Interviewer: The site on this TerB family tellurite resistance protein, from Runella sp. SP2, mixes greasy side chains with charged ones. How does a minibinder cover the first kind without stranding the second away from water?

The target is: MFNGCIEVRWGESLLALSFYNKTNMRMSPYIFSGLGSAAYALIKADGQERSLDSLSARYILLEQKPHGIQAINTFLLREHHNSTTEEAYHFAMDCFRKHRGKLTPEVKSKLLTVMEQIMEADNRISPREINFMEKFKDDLEKF

The starting binder is: MTKEEAIAEVRRLLREAYENEGDRERQQKLFAKALILAQHYAPELTDEEFQEVAGELRDAARYVGMSPLYFATIDHALRRRARARQ

Computed backbone of the complex, before any changes:
């Protein structure tokens, strides 16, 4: 019953998301679920619990238009379950794969930009984060 | 930001959420900001402070129609605070 890209629905948000998708085909809320999970995986890959507590990274996700709430909700879900990097990455890639028709070059560029902002938010960039971002970019280009 | 300032900001965000009846998306965004801030400062709160803030967050979550997942997130912050105080 559950789609791997859709884990949480909030009250009347389904109707709002349906209407919004009709007018904003490139900005699917499910792409933002993928973004939230990818951001969690990025931070988790670094192995520093301090990074998971980053207030700036969480606010960056929340402020993304039009579906920042979907991104942060997915991030918080991964954190609540203490998901592994691999689990969170796989979920994100499943979201992108299932909605590949919405991954225009512009959307891919936005995803990369947001992930880079999150990586840079705590003024520390580790080799693990750099390697993660290289893999993320390569995998995202396959869609 | 001090923990006292953070508690005050959490309460301000929740008050603003209550004041935005008719705009459920904005209410939920304000709630999410408050929860994130509270979770960040949870290790610095006394038990009494945390119980008060957690109760306020739970009440607000019900009001704005947030998922039961947010209640579990609040409980997760309790466990992190307990570990931090040891």
């Amino acid at each position: 019953m559950f789609n791997g890209c859709i884990e949480v629905r909030w009250g009347e948000s389904l109707l709002a998301l349906s209407f919004y998708n009709k007018t904003n085909m490139r900005m699917s809320p499910y792409i933002f679920s993928g973004l939230g999970s990818a951001a969690y995986a990025l931070i988790k890959a670094d192995g520093q619990e301090r990074s998971l507590d980053s207030l700036s990274a969480r606010y960056i996700l929340l402020e993304q238009k039009p579906h920042g709430i979907q991104a942060i909700n997915t991030f918080l879900l991964r954190e609540h379950h203490n998901s592994t990097t691999e689990e969170a990455y796989h979920f994100a890639m499943d979201c992108f794969r299932k909605h590949r028709g919405k991954l225009t070059p512009e959307v891919k560029s936005k995803l990369l930009t947001v992930m880079e902002q999150i990586m840079e938010a705590d003024n520390r960039i580790s080799p693990r984060e750099i390697n993660f971002m290289e893999k993320f970019k390569d995998d995202l280009e396959k869609f | 930001m001090t923990k006292e300032e953070a508690i005050a900001e959490v309460r301000r965000l929740l008050r603003e959420a209550y004041e935005n009846e008719g705009d459920r998306e904005r209410q939920q965004k304000l709630f999410a900001k408050a929860l994130i801030l509270a979770q960040h400062y949870a290790p610095e709160l006394t038990d009494e402070e945390f119980q008060e803030v957690a109760g306020e967050l739970r009440d607000a979550a019900r009001y704005v129609g947030m998922s039961p997942l947010y209640f579990a997130t609040i409980d997760h912050a309790l466990r992190r605070r307990a570990r931090a105080r040891q």

Designer: All the structures and effects here come from computational predictions of the interface, with nothing measured. Each mutant carries swaps in the binder and is compared with the baseline, the best design so far.

Interviewer: Leu37 in helix 2 grazes target Leu55 and Tyr59, and Ala72 in helix 4 grazes target His80. Does p.Leu37Lys with p.Ala72Val weaken binding?

Designer: Yes, it is predicted to. No reliable pose emerges, and neither swap can be blamed alone.

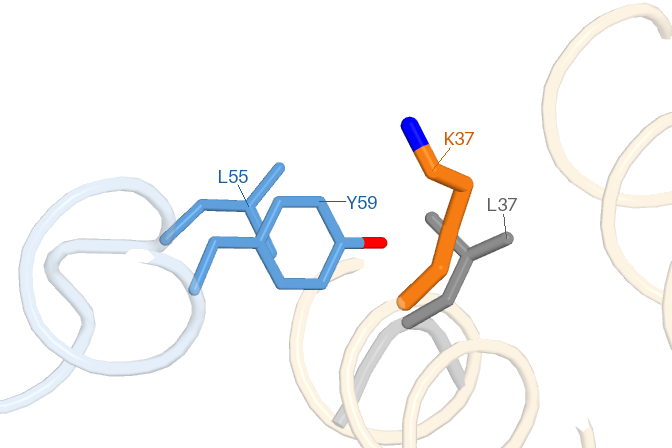
The p.Leu37Lys swap beside target Leu55 and Tyr59, with the old side chain gray, the new one orange and target residues blue. Dashes in these pictures mark polar contacts in a single prediction; a bond that most other predictions lack is treated as absent in the text.

Interviewer: Leu69 in helix 4 rests against target Leu77. Is p.Leu69Phe an improvement?

Designer: No, it is predicted to be on par, so leucine stays. The ring also meets target Leu77, apparently doing the same job, and binder His76 gains a hydrogen bond to target His80.

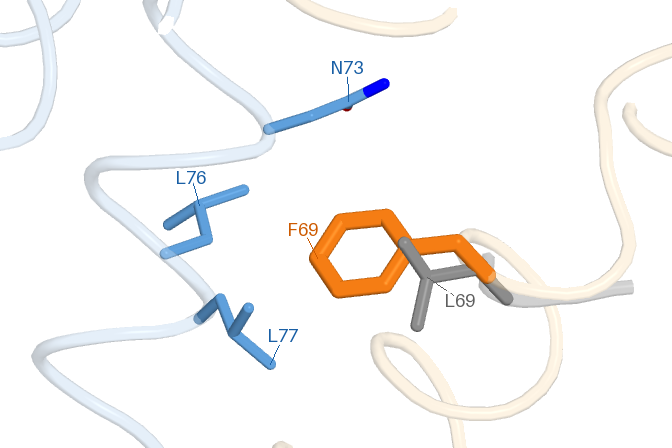
The p.Leu69Phe swap near target Asn73, Leu76 and Leu77, with the old binder overlaid on the new pose.

Interviewer: Met66, in a binder loop, has no steady target contact. Does p.Met66Ala improve on the baseline?

Designer: No, modelled binding is about level, and methionine stays. Alanine finds no partner either, so there is probably little to lose here.

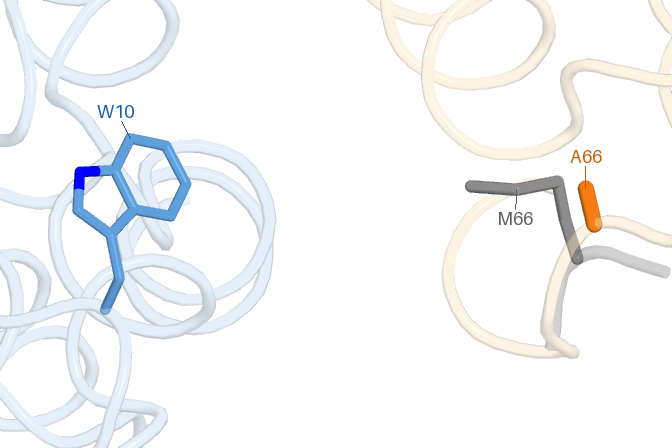
The p.Met66Ala swap with target Trp10.

Interviewer: Lys33 in helix 2 has a backbone hydrogen bond to target Tyr59, touches its Leu62 and forms a salt bridge with its Glu63. Would binding suffer with p.Lys33Ser?

Designer: Yes, predicted binding suffers. The pose becomes uncertain, perhaps because serine is too short to replace lysine's packing.

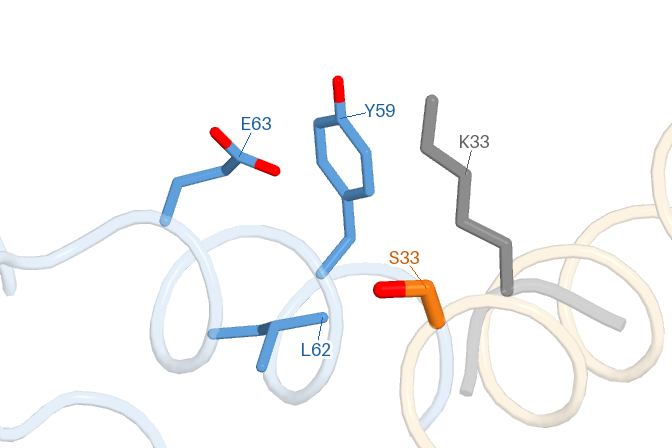
The p.Lys33Ser swap with target Tyr59, Leu62 and Glu63.

Interviewer: Lys29 in helix 2 also touches target Leu62 and pairs with its Glu63. Does p.Lys29Phe at least match the baseline?

Designer: Yes, it far surpasses it in predicted binding and becomes the baseline. Phe29 gives up the salt bridge but still lies against target Leu62. A ring probably buries that leucine better, while an exposed charge pair is often worth little.

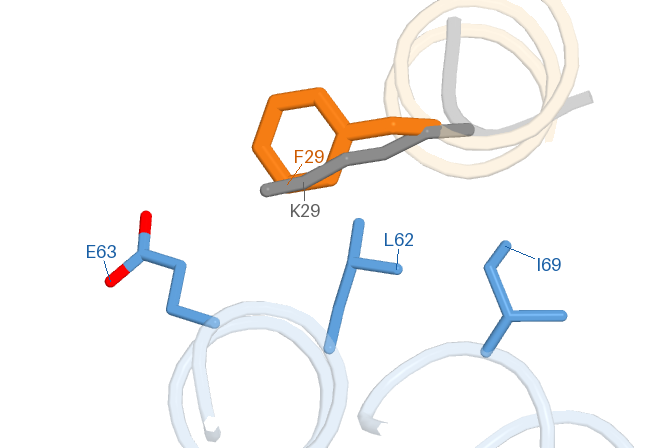
The p.Lys29Phe swap with target Leu62, Glu63 and Ile69.

Interviewer: Binder Lys33 now lies along target Tyr59 and Leu62, keeping its backbone hydrogen bond. Does p.Lys33Val weaken binding?

Designer: Yes, severely, in the prediction. No dependable pose remains. Valine, like serine, may lack the reach of lysine's long hydrocarbon stem.

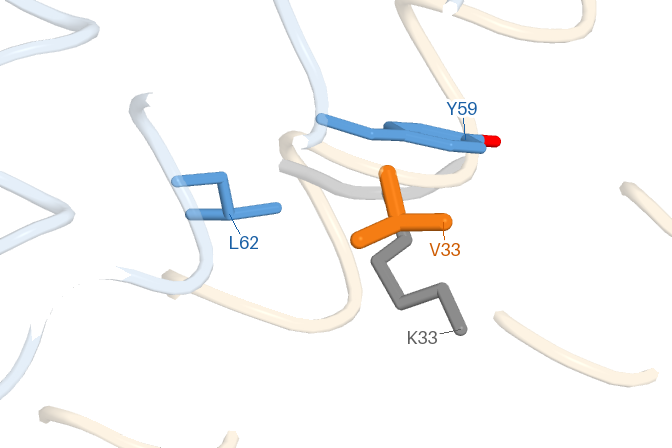
The p.Lys33Val mutant laid onto the earlier pose, with target Tyr59 and Leu62.

Interviewer: Binder Ala72 sits against target His80. Is p.Ala72Ile an improvement?

Designer: Yes, a large predicted one, and it is carried forward. Isoleucine reaches target Leu76, Leu77 and His80, probably filling hydrophobic space that alanine leaves open. Binder Met66 now meets target Ile69, and binder Gln39 bonds to target Glu79, though binder Leu69 and Tyr70 give up some packing.

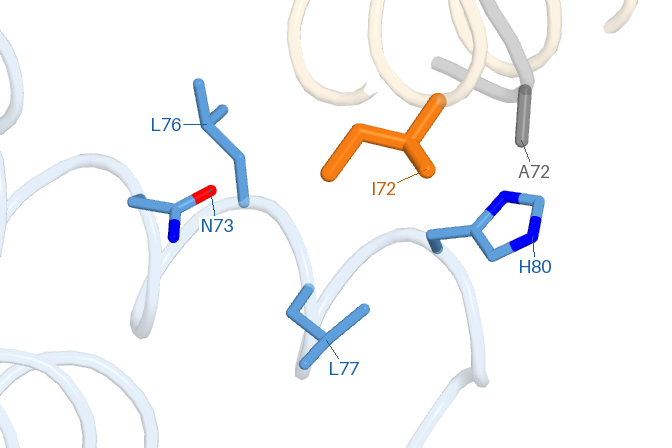
The p.Ala72Ile swap with target Asn73, Leu76, Leu77 and His80.

Interviewer: Arg79 in helix 4 hydrogen-bonds to the backbone of target His80. Compared with the baseline, does p.Arg79Phe improve binding?

Designer: No, computed binding declines sharply. The ring finds no lasting contact and the pose shifts, plausibly because phenylalanine's side chain cannot donate that bond.

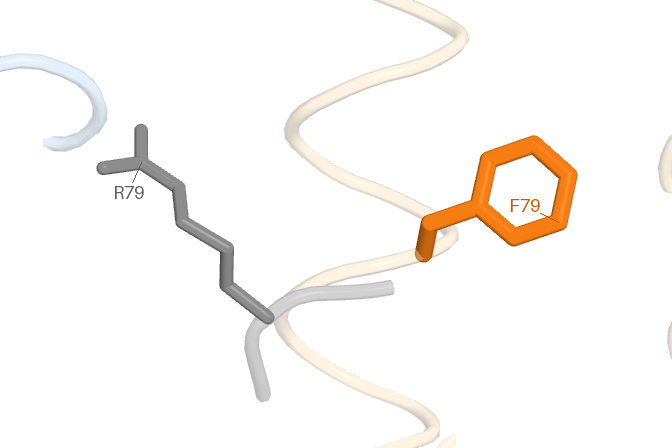
The p.Arg79Phe swap, with the old binder overlaid on the new pose.

Interviewer: Binder Leu69 now touches target Asn73 and Leu76, while binder Ile72 covers target Leu76, Leu77 and His80. Would binding suffer with p.Leu69Tyr plus p.Ile72Thr?

Designer: Yes, it is expected to suffer badly. The binder shifts, with Tyr69 on target Leu77 and Thr72 lacking a steady partner. Lost hydrophobic packing is a likely cause, but the swaps' effects cannot be separated.

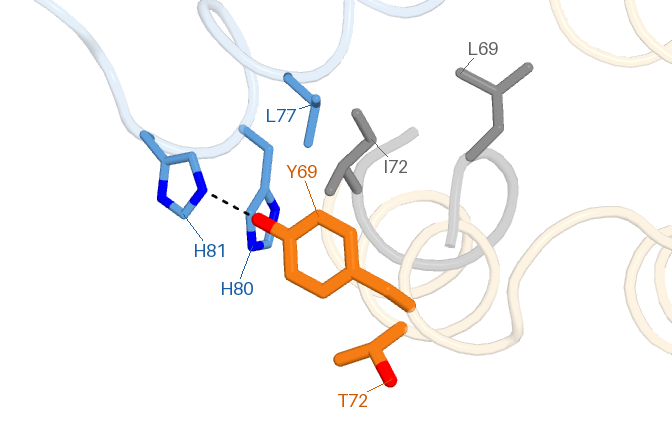
The p.Leu69Tyr and p.Ile72Thr swaps near target Leu77, His80 and His81, with the old binder overlaid on the new pose.

Interviewer: Back to binder Arg79 and its bond to the target backbone. Is p.Arg79Gln at least as good as the baseline?

Designer: No, it falls short in the prediction. Glutamine holds no steady contact. It can donate hydrogen bonds, but is probably too short to make this one.

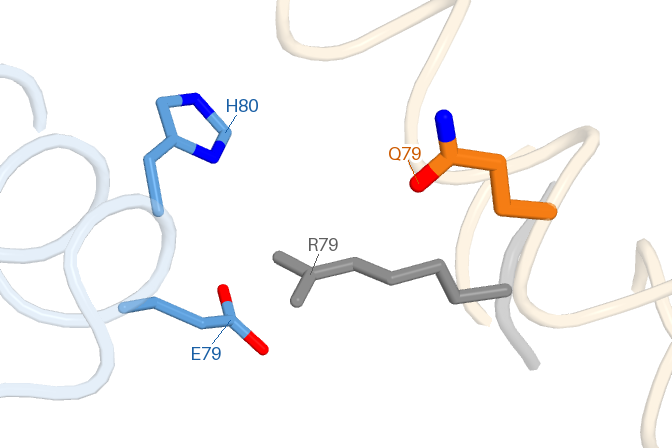
The p.Arg79Gln swap with target Glu79 and His80.

Interviewer: Binder Met66 leans on target Ile69. Does p.Met66Glu weaken binding?

Designer: Yes, modelled binding is weaker. Glutamate only brushes that isoleucine, and a charged group is presumably a poor cover for it.

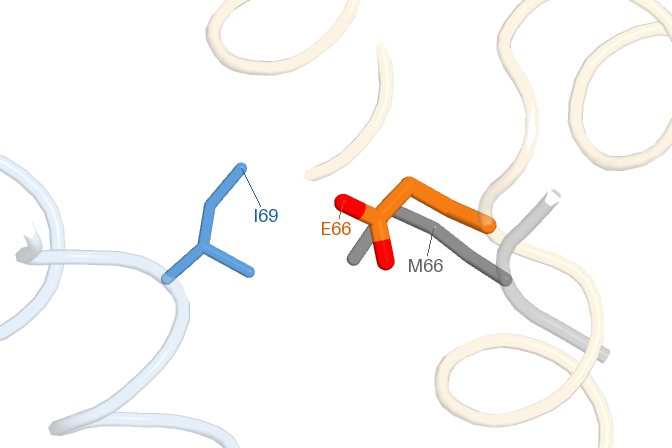
The p.Met66Glu swap with target Ile69.

Interviewer: Gln39 in helix 2 hydrogen-bonds to target Arg58 and Glu79. Is p.Gln39Lys an improvement?

Designer: No, it is a big predicted step backward. Lysine forms a salt bridge with target Glu79 but sits near the positive target Arg58, and binder Met66 and Ile72 lose packing. A neutral amide, both donor and acceptor, likely fits better between opposite charges.

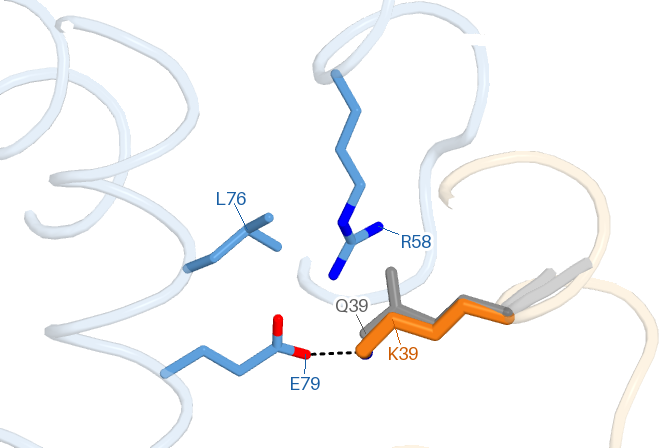
The p.Gln39Lys swap with target Arg58, Leu76 and Glu79.

Interviewer: With binder Leu69 against target Asn73 and Leu76, does p.Leu69Thr improve on the baseline?

Designer: No, predicted binding drops steeply. Threonine meets target Leu77 in a shifted pose, and binder Ile72 loses target Leu76. The smaller side chain may seat the helix differently.

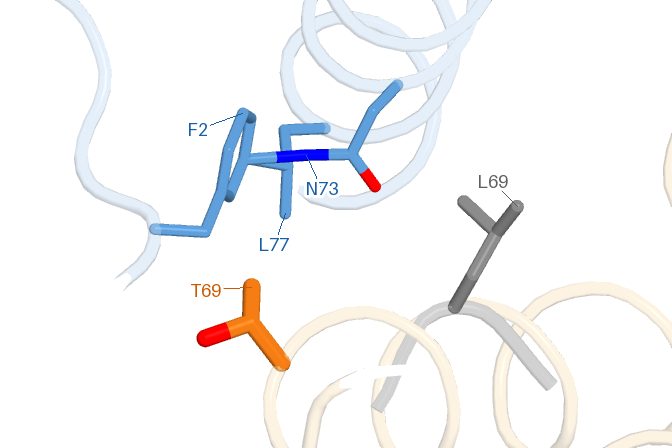
The p.Leu69Thr swap near target Phe2, Asn73 and Leu77, with the old binder overlaid on the new pose.

Interviewer: If p.Leu69Trp replaced that same leucine, would binding suffer?

Designer: Yes, heavily, by the prediction. Tryptophan touches target Ile69, Ile72, Asn73 and Leu76 and hydrogen-bonds to that asparagine, but the binder's own Ile72 loses target Leu76 and Leu77. The bulky ring seems to gain contacts at the cost of more valuable ones.

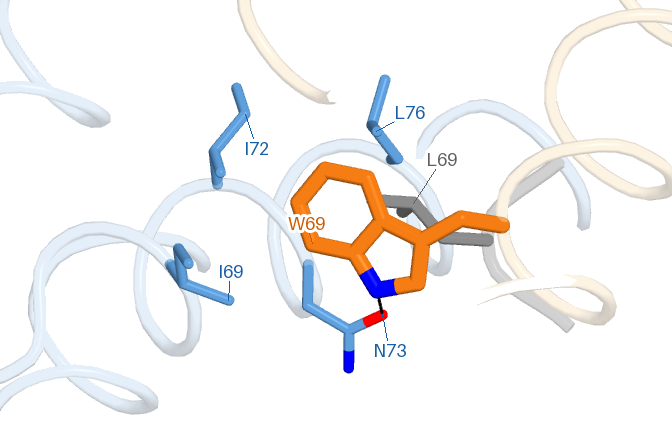
The p.Leu69Trp swap with target Ile69, Ile72, Asn73 and Leu76.

Interviewer: On this baseline, where binder Met66 touches target Ile69, does p.Met66Ala at least hold level?

Designer: No, its computed binding falls short. Alanine has no steady contact, and binder Leu69 loses target Asn73 and Leu76. The earlier neutral swap probably costs something now because methionine has acquired a partner.

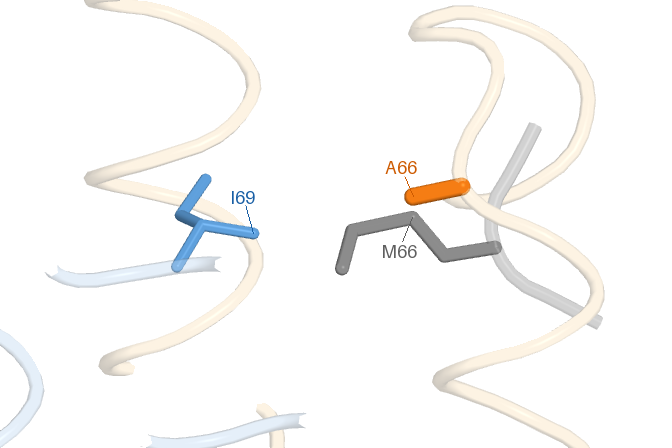
The p.Met66Ala swap with target Ile69.

Interviewer: Take binder Leu69 again, on target Asn73 and Leu76. Does p.Leu69Arg weaken binding?

Designer: Yes, the predicted loss is large. Arginine settles on nothing, the pose moves, and binder Met66 and Ile72 lose packing. Burying a charge on this mostly greasy patch is probably too costly.

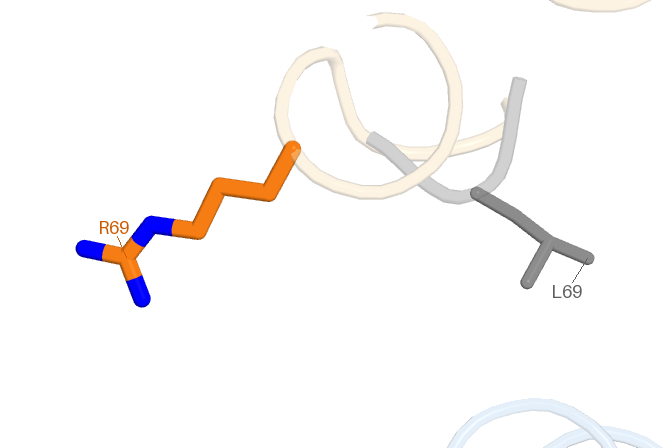
The p.Leu69Arg swap, with the old binder overlaid on the new pose.

Interviewer: In binder helix 4, Pro68 has no steady target contact and His76 touches target Glu79. Is p.Pro68Gln with p.His76Val an improvement?

Designer: Yes, a predicted improvement, and both join the baseline. Gln68 has no steady partner, while Val76 meets target Glu79 and His80. Binder Arg79 also gains packing on that histidine, though binder Gln39 loses its bond to target Glu79. Closer packing may help, as may replacing a helical proline, but neither swap is tested alone.

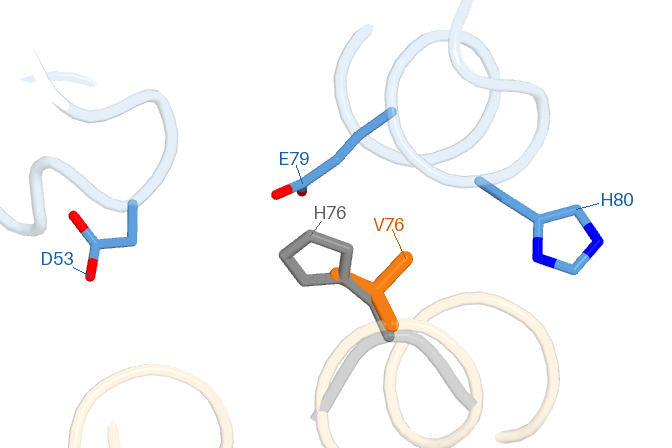
The p.His76Val swap with target Asp53, Glu79 and His80.

Interviewer: In binder helix 2, Phe29 covers target Leu62 and Glu63, and Ala32 touches the same leucine. Does p.Phe29Leu with p.Ala32Lys improve on the baseline?

Designer: No, expected binding declines greatly. Without a trustworthy pose, contacts cannot explain it. Losing the ring, crowding in a lysine, or both could be responsible.

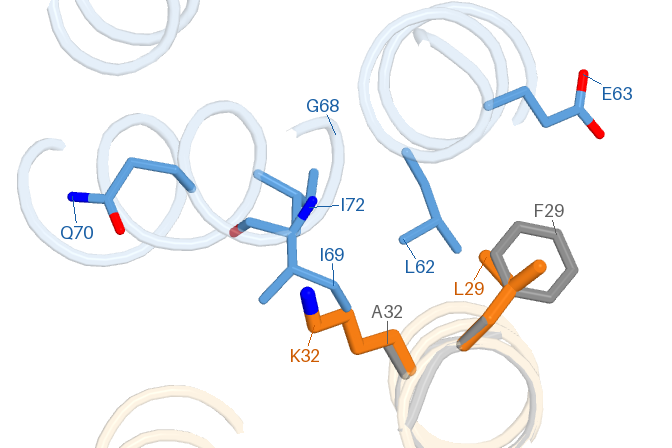
The p.Phe29Leu and p.Ala32Lys mutant laid onto the earlier pose, with target residues including Leu62, Glu63 and Ile69.

Interviewer: Which design comes out best overall?

Designer: The one carrying p.Lys29Phe, p.Pro68Gln, p.Ala72Ile and p.His76Val. It is predicted to bind far better than the start, with a confidently modelled interface.

Its sequence is: MTKEEAIAEVRRLLREAYENEGDRERQQFLFAKALILAQHYAPELTDEEFQEVAGELRDAARYVGMSQLYFITIDVALRRRARARQ

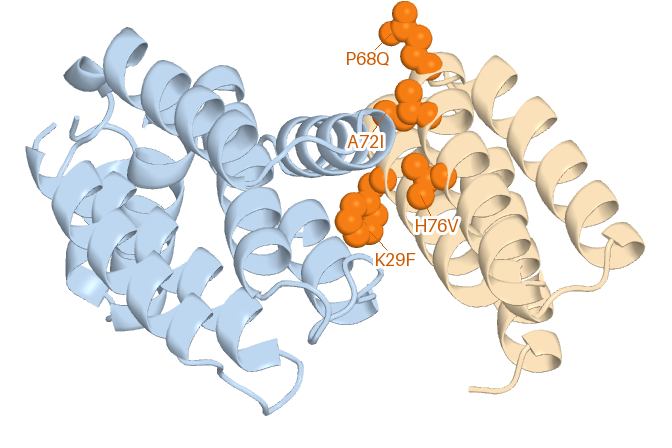
The final complex, with the target pale blue, the binder pale orange and side chains that differ from the start as orange spheres.

Interviewer: So what does this target want from a binder?

Designer: The predictions favor fitted hydrophobic packing, edged with hydrogen bonds. On binder helix 2, that means an aromatic Phe29, a small Ala32 and a long Lys33 around target Leu62, with neutral Gln39 at target Arg58. Binder Ile36 and His40 also contact the target but are untested.

On helix 4, they favor a nonpolar Ile72 over target Leu76, Leu77 and His80, flanked by binder Leu69 and the loop's Met66. Binder Val76 and the long donor Arg79 meet target His80. The untested binder Asp75 bonds to that histidine too, and binder Arg80, also untested, pairs with target Asp53.

They disfavor shortening binder positions 33 and 79, or placing lysine at 39 or glutamate at 66. Once binder Ile72 is present, they also disfavor alanine at 66 and threonine, tryptophan or arginine at 69. An added contact appears to count for little if it unseats the packing nearby.